# Substitutions in a nanobody against a PIN domain-containing protein

The target is a PIN domain-containing protein.

Target sequence: MLIDTSVLTAMMTDEEEARCFAIRMQTATARMTTPMAAAQAAIDIAARLGLTAVEAGDAVQTFLQLMNIQLLAIPPRAAFLAVEAHDRFGEGRHSTALSLNDCMTYACARYYRQPLLSKSNQFSRTDIEVA

Starting nanobody, numbered sequentially along the chain: QVQLQESGGGLVQAGGSLRLSCTTSGFTLPIITMSWFRQAPGEEREFVGAINLVLSRTYYADSVKGRFTISRDNAKNTFYLQMNSLKTEDTAVYYCAASFVVLNDVTSPEEYDYWGQGTQVTVSS

This is the structural model for those sequences.
């Protein structure tokens, strides 16, 4: 199961969806995220919780460790899978309107052959397996 | 199945001390937020204190600050409430509660997903 920024942020800031994501994560045999998703989550929770960037980074790292979420490298191949995703589903090309960050998330989920857990319904309008 | 079990309740003289334990089991995910609540007969559940394991922060109700301390032993999946300088007003059933998320409002009972069955603490004068 690949976990995006939106799920990390929801669980770390007590969003309405957070408990639903916790239930979904319990069913996973493996949990993983990317350095970009973790970094973006740290920036987002720093602003929302009134933390410094370093404090928020430490909180995200602790959360990943506690939740047994593996931090995987973004492979070089993801760059070109993201370009393909943008051509098919991206902003200005498709009504799904994936951002570049969403296209990279999609690319990593494809590369690692993992269902994607996200707060956004946008990925259900693609060919990716949604967790 | 996730289970919480309180222990260490009992009868104690005013000014005395007691240590409550909350043992956790059946977790596929770890607890992120743990709290203690108490309930006297005919009253609503009252927040006592909480610990957030992600932010490494503790929270206490004003009525118990400086007297009660929350701690954990991660190796034994156990949380503690050390209660010092006990008063007759501390007489209640004490509950541990847990969540898998970083809670915005640690003081609200409805925010917690899992509860123990409680342990009685009685403080006599």
């Amino acid at each position: 199961m690949l976990i995006d920024t939106s799920v990390l942020t929801a669980m770390m800031t007590d969003e309405e969806e957070a408990r639903c994501f916790a239930i979904r994560m319990q069913t996973a045999t493996a949990r993983m995220t990317t350095p970009m998703a973790a970094a973006q989550a740290a920036i987002d929770i720093a602003a929302r919780l009134g933390l410094t960037a370093v404090e928020a980074g430490d909180a995200v790292q602790t959360f990943l460790q506690l939740m047994n979420i593996q931090l995987l490298a973004i492979p070089p191949r993801a760059a070109f899978l993201a370009v393909e995703a943008h051509d098919r589903f991206g902003e200005g090309r498709h009504s799904t309107a994936l951002s570049l960050n969403d296209c990279m998330t999609y690319a990593c989920a494809r590369y690692y052959r993992q269902p994607l857990l996200s707060k956004s319904n946008q990925f259900s309008r693609t060919d990716i397996e949604v967790a | 199945q996730v289970q919480l079990q309180e222990s260490g309740g009992g009868l104690v003289q005013a000014g005395g001390s007691l240590r409550l334990s909350c043992t956790t089991s059946g977790f596929t995910l770890p607890i992120i937020t743990m709290s203690w609540f108490r309930q006297a007969p005919g009253e609503e559940r009252e927040f006592v204190g909480a610990i957030n394991l992600v932010l490494s922060r503790t929270y206490y109700a004003d009525s118990v600050k400086g007297r009660f301390t929350i701690s954990r032993d991660n190796a034994k999946n156990t949380f503690y409430l050390q209660m010092n300088s006990l008063k007759t007003e501390d007489t209640a059933v004490y509950y541990c509660a847990a969540s898998f998320v970083v809670l915005n409002d640690v003081t609200s009972p409805e925010e917690y997903d899992y509860w123990g069955q409680g342990t009685q603490v009685t403080v006599s004068s």

All structures and outcomes here are computed predictions, and none has been confirmed by experiment.

## Step 1: L29→D/F100→L

The L29→D/F100→L variant looks like a worse binder than the starting design in the prediction. In CDR1, L29 rests against target A22, Q26 and M67. Aspartate keeps only M67 of these and forms a salt bridge with target R31. In CDR3, F100 grazes target M11, A22, Q26 and M67, and leucine no longer reaches A22. The salt bridge may not repay the lost nonpolar packing, though this step cannot separate the substitutions.

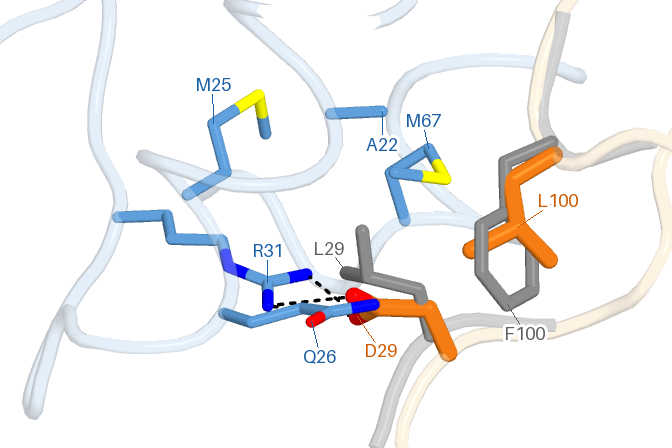
L29→D/F100→L, with old side chains in gray, new ones in orange, and target A22, M25, Q26, R31 and M67 in blue. Dashes in these pictures mark polar contacts in a single prediction; some don't hold up in repeat predictions, and the text doesn't count them.

## Step 2: V54→L

The V54→L variant is predicted to bind far less tightly than the starting design, still the best so far. V54, in CDR2, sits against A59 and F63 on a target helix. With leucine, the nanobody cannot be placed reliably on the target. Both residues are hydrophobic, which suggests a problem of size or shape.

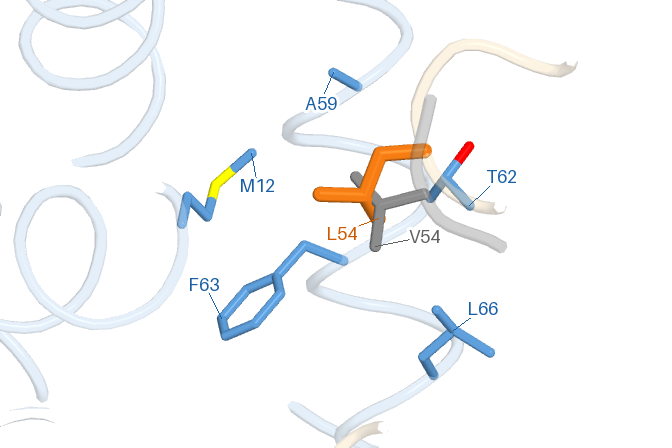
V54→L beside target M12, A59, T62, F63 and L66.

## Step 3: I32→W

The I32→W variant is expected to bind less strongly than the best design so far. I32, in CDR1, meets the nonpolar side chains of target L66 and M67. The tryptophan complex is too uncertain to assign contacts, but the broad, rigid indole may not fit where isoleucine does.

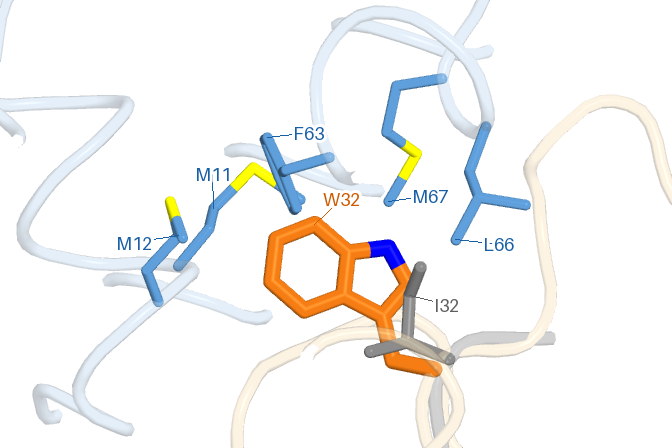
I32→W, overlaid on the earlier design's pose, with target M11, M12, F63, L66 and M67.

## Step 4: L29→D

On its own, L29→D gives a worse predicted binder than the best design so far. Leucine's packing against target A22, Q26 and M67 shrinks to a glancing contact with Q26, and the salt bridge of step 1 is absent. This patch seems to favor a hydrophobic side chain over a short, charged one that is costly to remove from water.

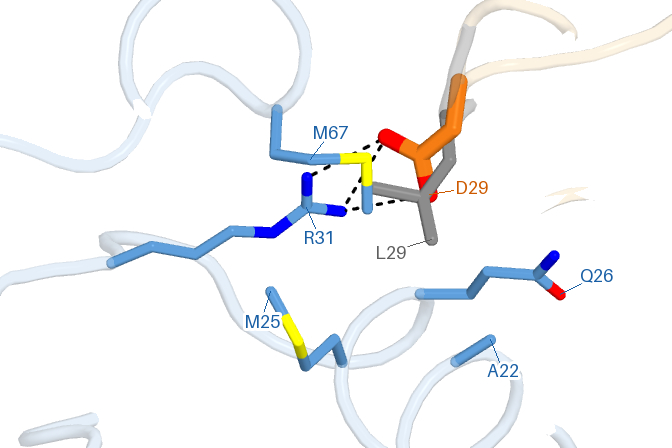
L29→D near target A22, M25, Q26, R31 and M67.

## Step 5: L103→I/N104→K

The L103→I/N104→K variant is modelled to bind about as tightly as the best design so far and is not carried forward. In CDR3, L103 only brushes target D14 and R19, and isoleucine brushes D14. Lysine at 104 keeps the backbone hydrogen bond to target D14 but loses asparagine's packing there and its hydrogen bond to the target T13 backbone. Those side-chain contacts appear dispensable.

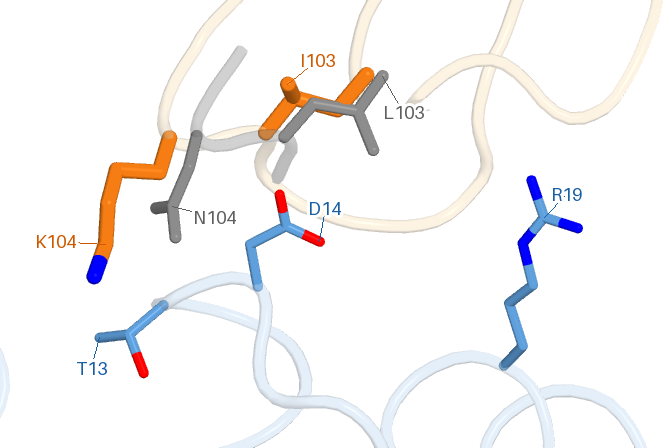
L103→I/N104→K beside target T13, D14 and R19.

## Step 6: D113→Q

The D113→Q variant is expected to bind about as strongly as the best design so far and is set aside. D113, in CDR3, forms a salt bridge with target R19, whereas neutral glutamine lies against target E15. Binder V101 shifts from target M11 to D14, and binder V102 and N104 lose hydrogen bonds to the target backbone. The contacts do not explain why these losses cost so little.

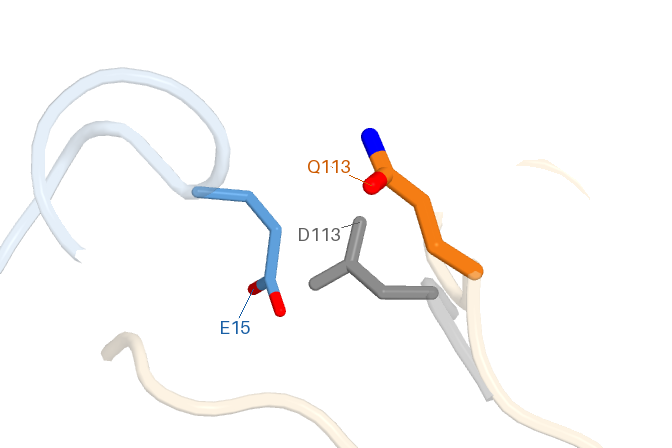
D113→Q near target E15, with the old binder overlaid on the new pose.

## Step 7: T33→E

The T33→E variant looks neither better nor worse than the best design so far in the prediction, so threonine stays. Neither residue at this CDR1 position makes lasting contact with the target, which probably explains why the added charge matters little.

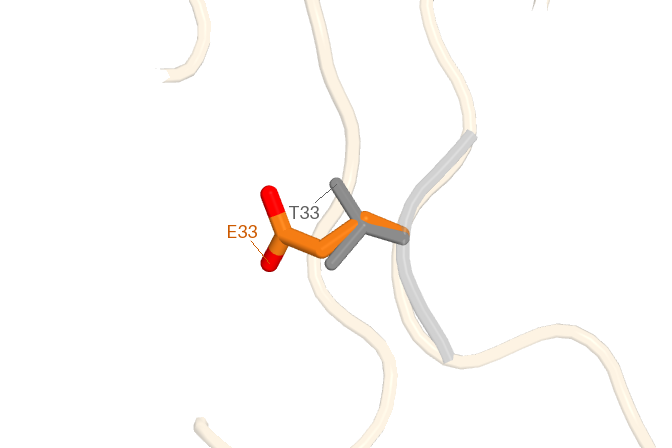
T33→E, with no target residue near enough to draw.

## Step 8: T28→S/E111→H

The T28→S/E111→H variant is predicted to bind about as tightly as the best design so far and is not kept. At CDR1 position 28, threonine and serine both skim target Q26 and R31. In CDR3, E111 forms a salt bridge with target R19 but lies near the negative charge of target D14. Histidine gives up both the attraction and the repulsion, which may cancel, and keeps the backbone hydrogen bond to R19. Binder L55 also gains contact with target L49.

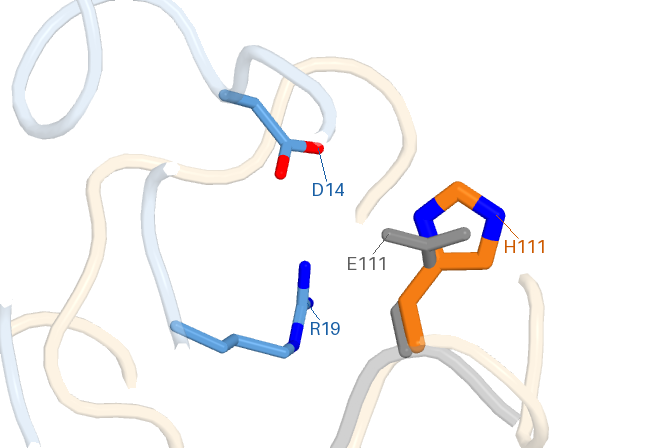
E111→H beside target D14 and R19.

## Step 9: R57→F/V101→N

The R57→F/V101→N variant is expected to bind far less strongly than the best design so far. R57, in CDR2, hardly reaches target L51, while V101, in CDR3, nestles against target M11 and A18. The variant yields no dependable binding geometry. A polar amide on that nonpolar spot is a plausible cause, but neither substitution is tried alone.

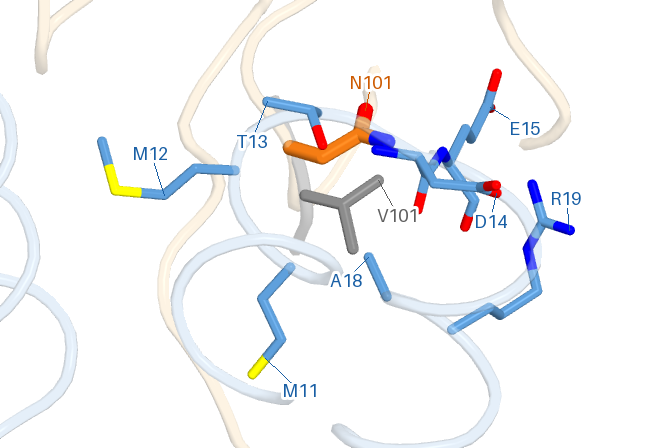
V101→N among target residues including M11, D14, A18 and R19.

## Step 10: L29→F/F100→V

As modelled, L29→F/F100→V looks no better or worse than the best design so far and is dropped. Phenylalanine at 29 keeps leucine's contacts and adds target M25, consistent with a preference for hydrophobic residues here. The smaller valine at 100 loses steady contact with the target, and binder V101 trades target M11 for R19. Gains and losses may balance.

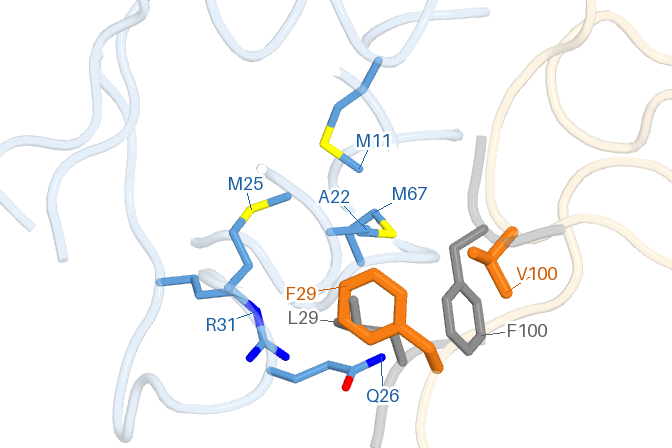
L29→F/F100→V with target M11, A22, M25, Q26, R31 and M67.

## Step 11: V54→M

The V54→M variant is predicted to bind much less tightly than the best design so far. Valine's fit against target A59 and F63 gives way to an uncertain complex. Methionine is flexible but longer than valine, so, as with leucine, limited room is a likely explanation.

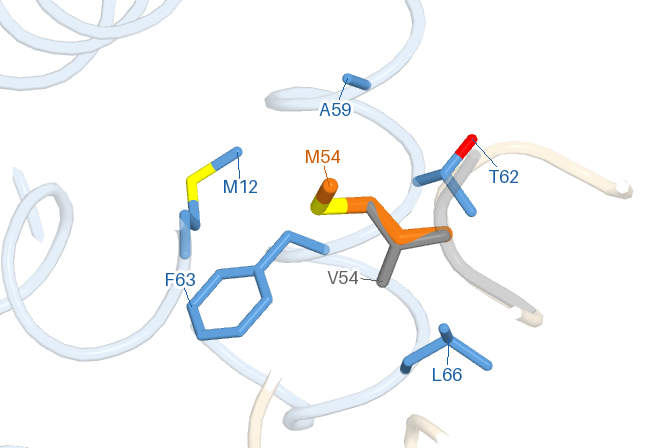
V54→M near target M12, A59, T62, F63 and L66.

## Step 12: V54→W/V101→Y

The V54→W/V101→Y variant is expected to bind far less strongly than the best design so far. Large aromatic residues replace the valine against target A59 and F63 and the valine against target M11 and A18, and no trustworthy placement emerges. Crowding at 54 would agree with steps 2 and 11, while the tyrosine's share is unknown.

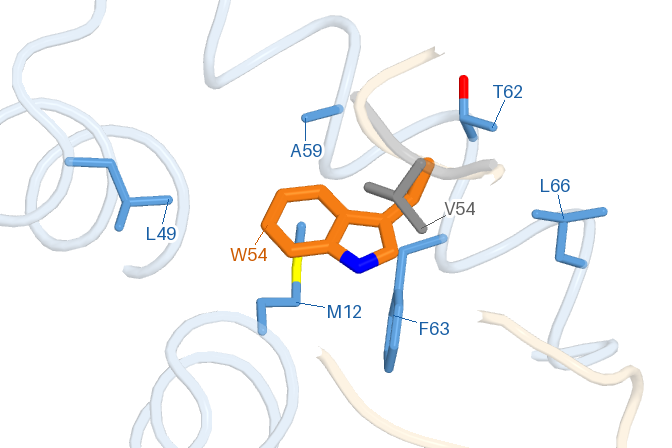
V54→W with target M12, L49, A59, T62, F63 and L66.

## Step 13: P30→L

The P30→L variant looks level with the best design so far in the prediction and is not adopted. P30, in CDR1, lies against target L66 and M67. Leucine keeps M67 and exchanges L66 for Q26, while binder V101 loses its packing against target M11. The proline ring does not appear essential.

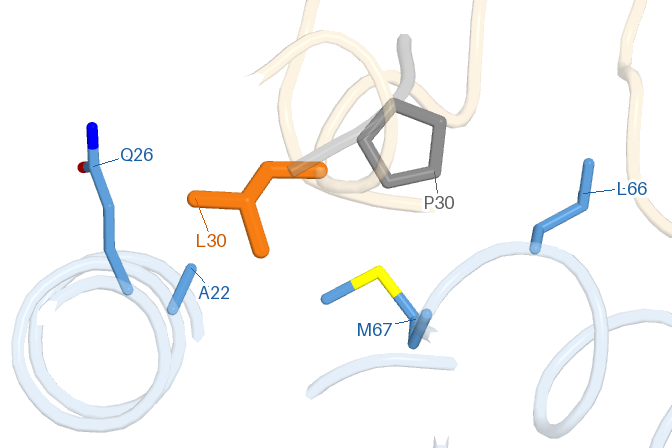
P30→L beside target A22, Q26, L66 and M67.

## Step 14: F100→H

The F100→H variant is predicted to bind more tightly than the best design so far and takes its place. Where phenylalanine makes only faint contacts, histidine settles against target A22 and hydrogen-bonds to target Q26. Binder T28 gains a hydrogen bond to the Q26 backbone, and binder L29 extends its packing to target M25 and R31, although binder V102 loses its backbone bond to target D14. Histidine probably suits this spot because its ring offers a polar partner for glutamine, which phenylalanine, leucine and valine cannot.

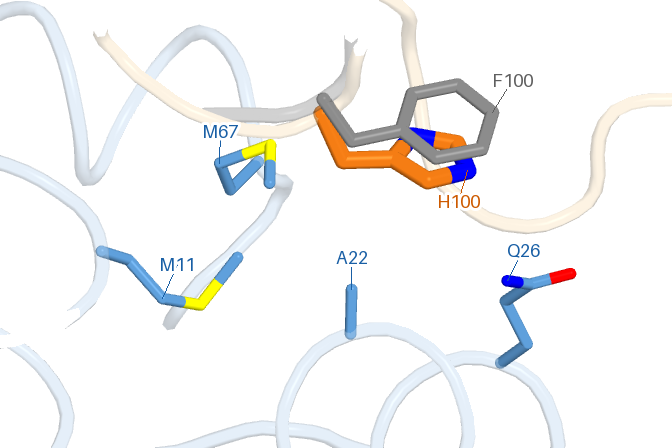
F100→H with target M11, A22, Q26 and M67.

## Step 15: T33→I/E111→K

Added to F100→H, T33→I/E111→K is expected to strengthen binding over the best design so far, and both substitutions are kept. Position 33 still makes no lasting target contact. Lysine at 111 gives up glutamate's bonds to target R19 and turns the repulsion with target D14 into a salt bridge. Binder N104 loses its hydrogen bond to target T13. The charge reversal is the likelier contributor, since it adds an attraction that histidine lacks in step 8, but it is not tried alone.

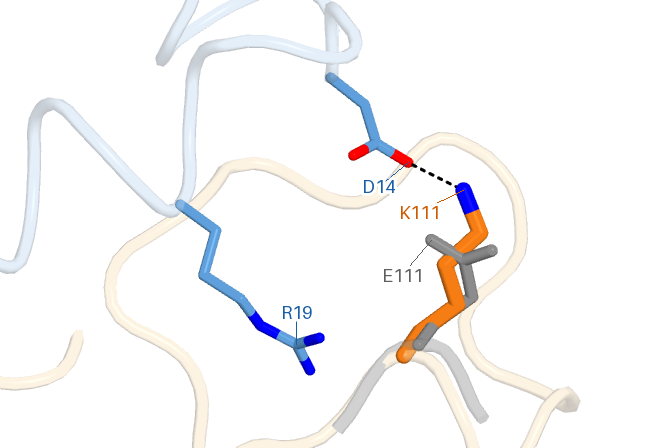
E111→K beside target D14 and R19.

## Step 16: P30→G/E110→S

The P30→G/E110→S variant looks like a better binder than the best design so far in the prediction and is carried forward. Glycine replaces proline's packing with a hydrogen bond between its backbone and that of target L66. Unlike proline, it has a backbone NH and considerable flexibility, either of which may help. In CDR3, E110 has no stable target contact, whereas serine's backbone hydrogen-bonds to target R19. Either substitution, or both, could account for the gain.

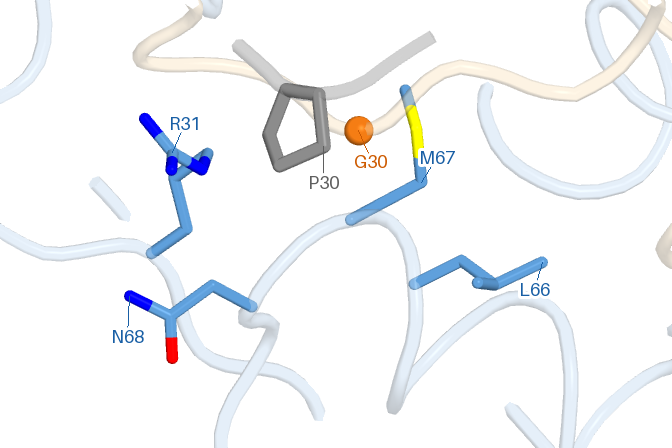
P30→G near target R31, L66, M67 and N68.

## The resulting design

The best design overall carries P30→G/T33→I/F100→H/E110→S/E111→K. It is predicted to bind far better than the starting nanobody, with a confidently modelled interface.

Final sequence: QVQLQESGGGLVQAGGSLRLSCTTSGFTLGIIIMSWFRQAPGEEREFVGAINLVLSRTYYADSVKGRFTISRDNAKNTFYLQMNSLKTEDTAVYYCAASHVVLNDVTSPSKYDYWGQGTQVTVSS

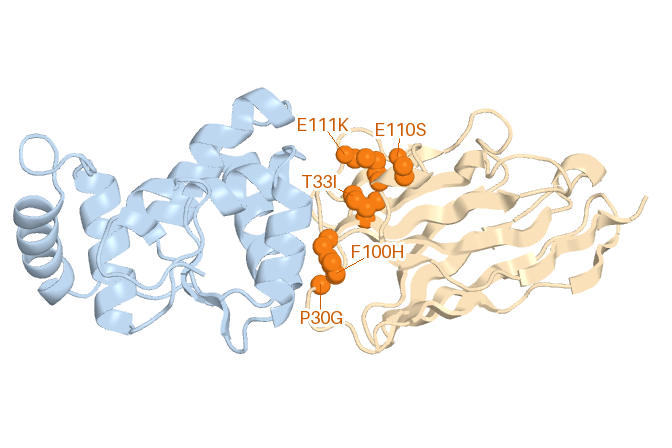
The whole final complex, with the target in pale blue, the binder in pale orange and side chains that differ from the start as orange spheres.

## What this target wants from a binder

The predictions favor hydrophobic packing against the target helices. Binder L29 covers target A22, M25, Q26 and M67, binder I32 meets target F63, L66 and M67, and a compact valine at 54 fits target A59 and F63. Binder V101 and V102 lie against target A18 and M12, respectively.

Around this core, they favor matched polar groups, most clearly histidine at 100 facing target Q26. The best design also pairs binder K111 with target D14 and binder D113 with target R19, though glutamine is tolerated at 113. Binder G30 and S110, favored as a pair, hydrogen-bond through their backbones to target L66 and R19.

The predictions argue against larger side chains at 54, tryptophan at 32 and aspartate at 29. Asparagine and tyrosine at 101 also warrant caution, although each appears only alongside another substitution.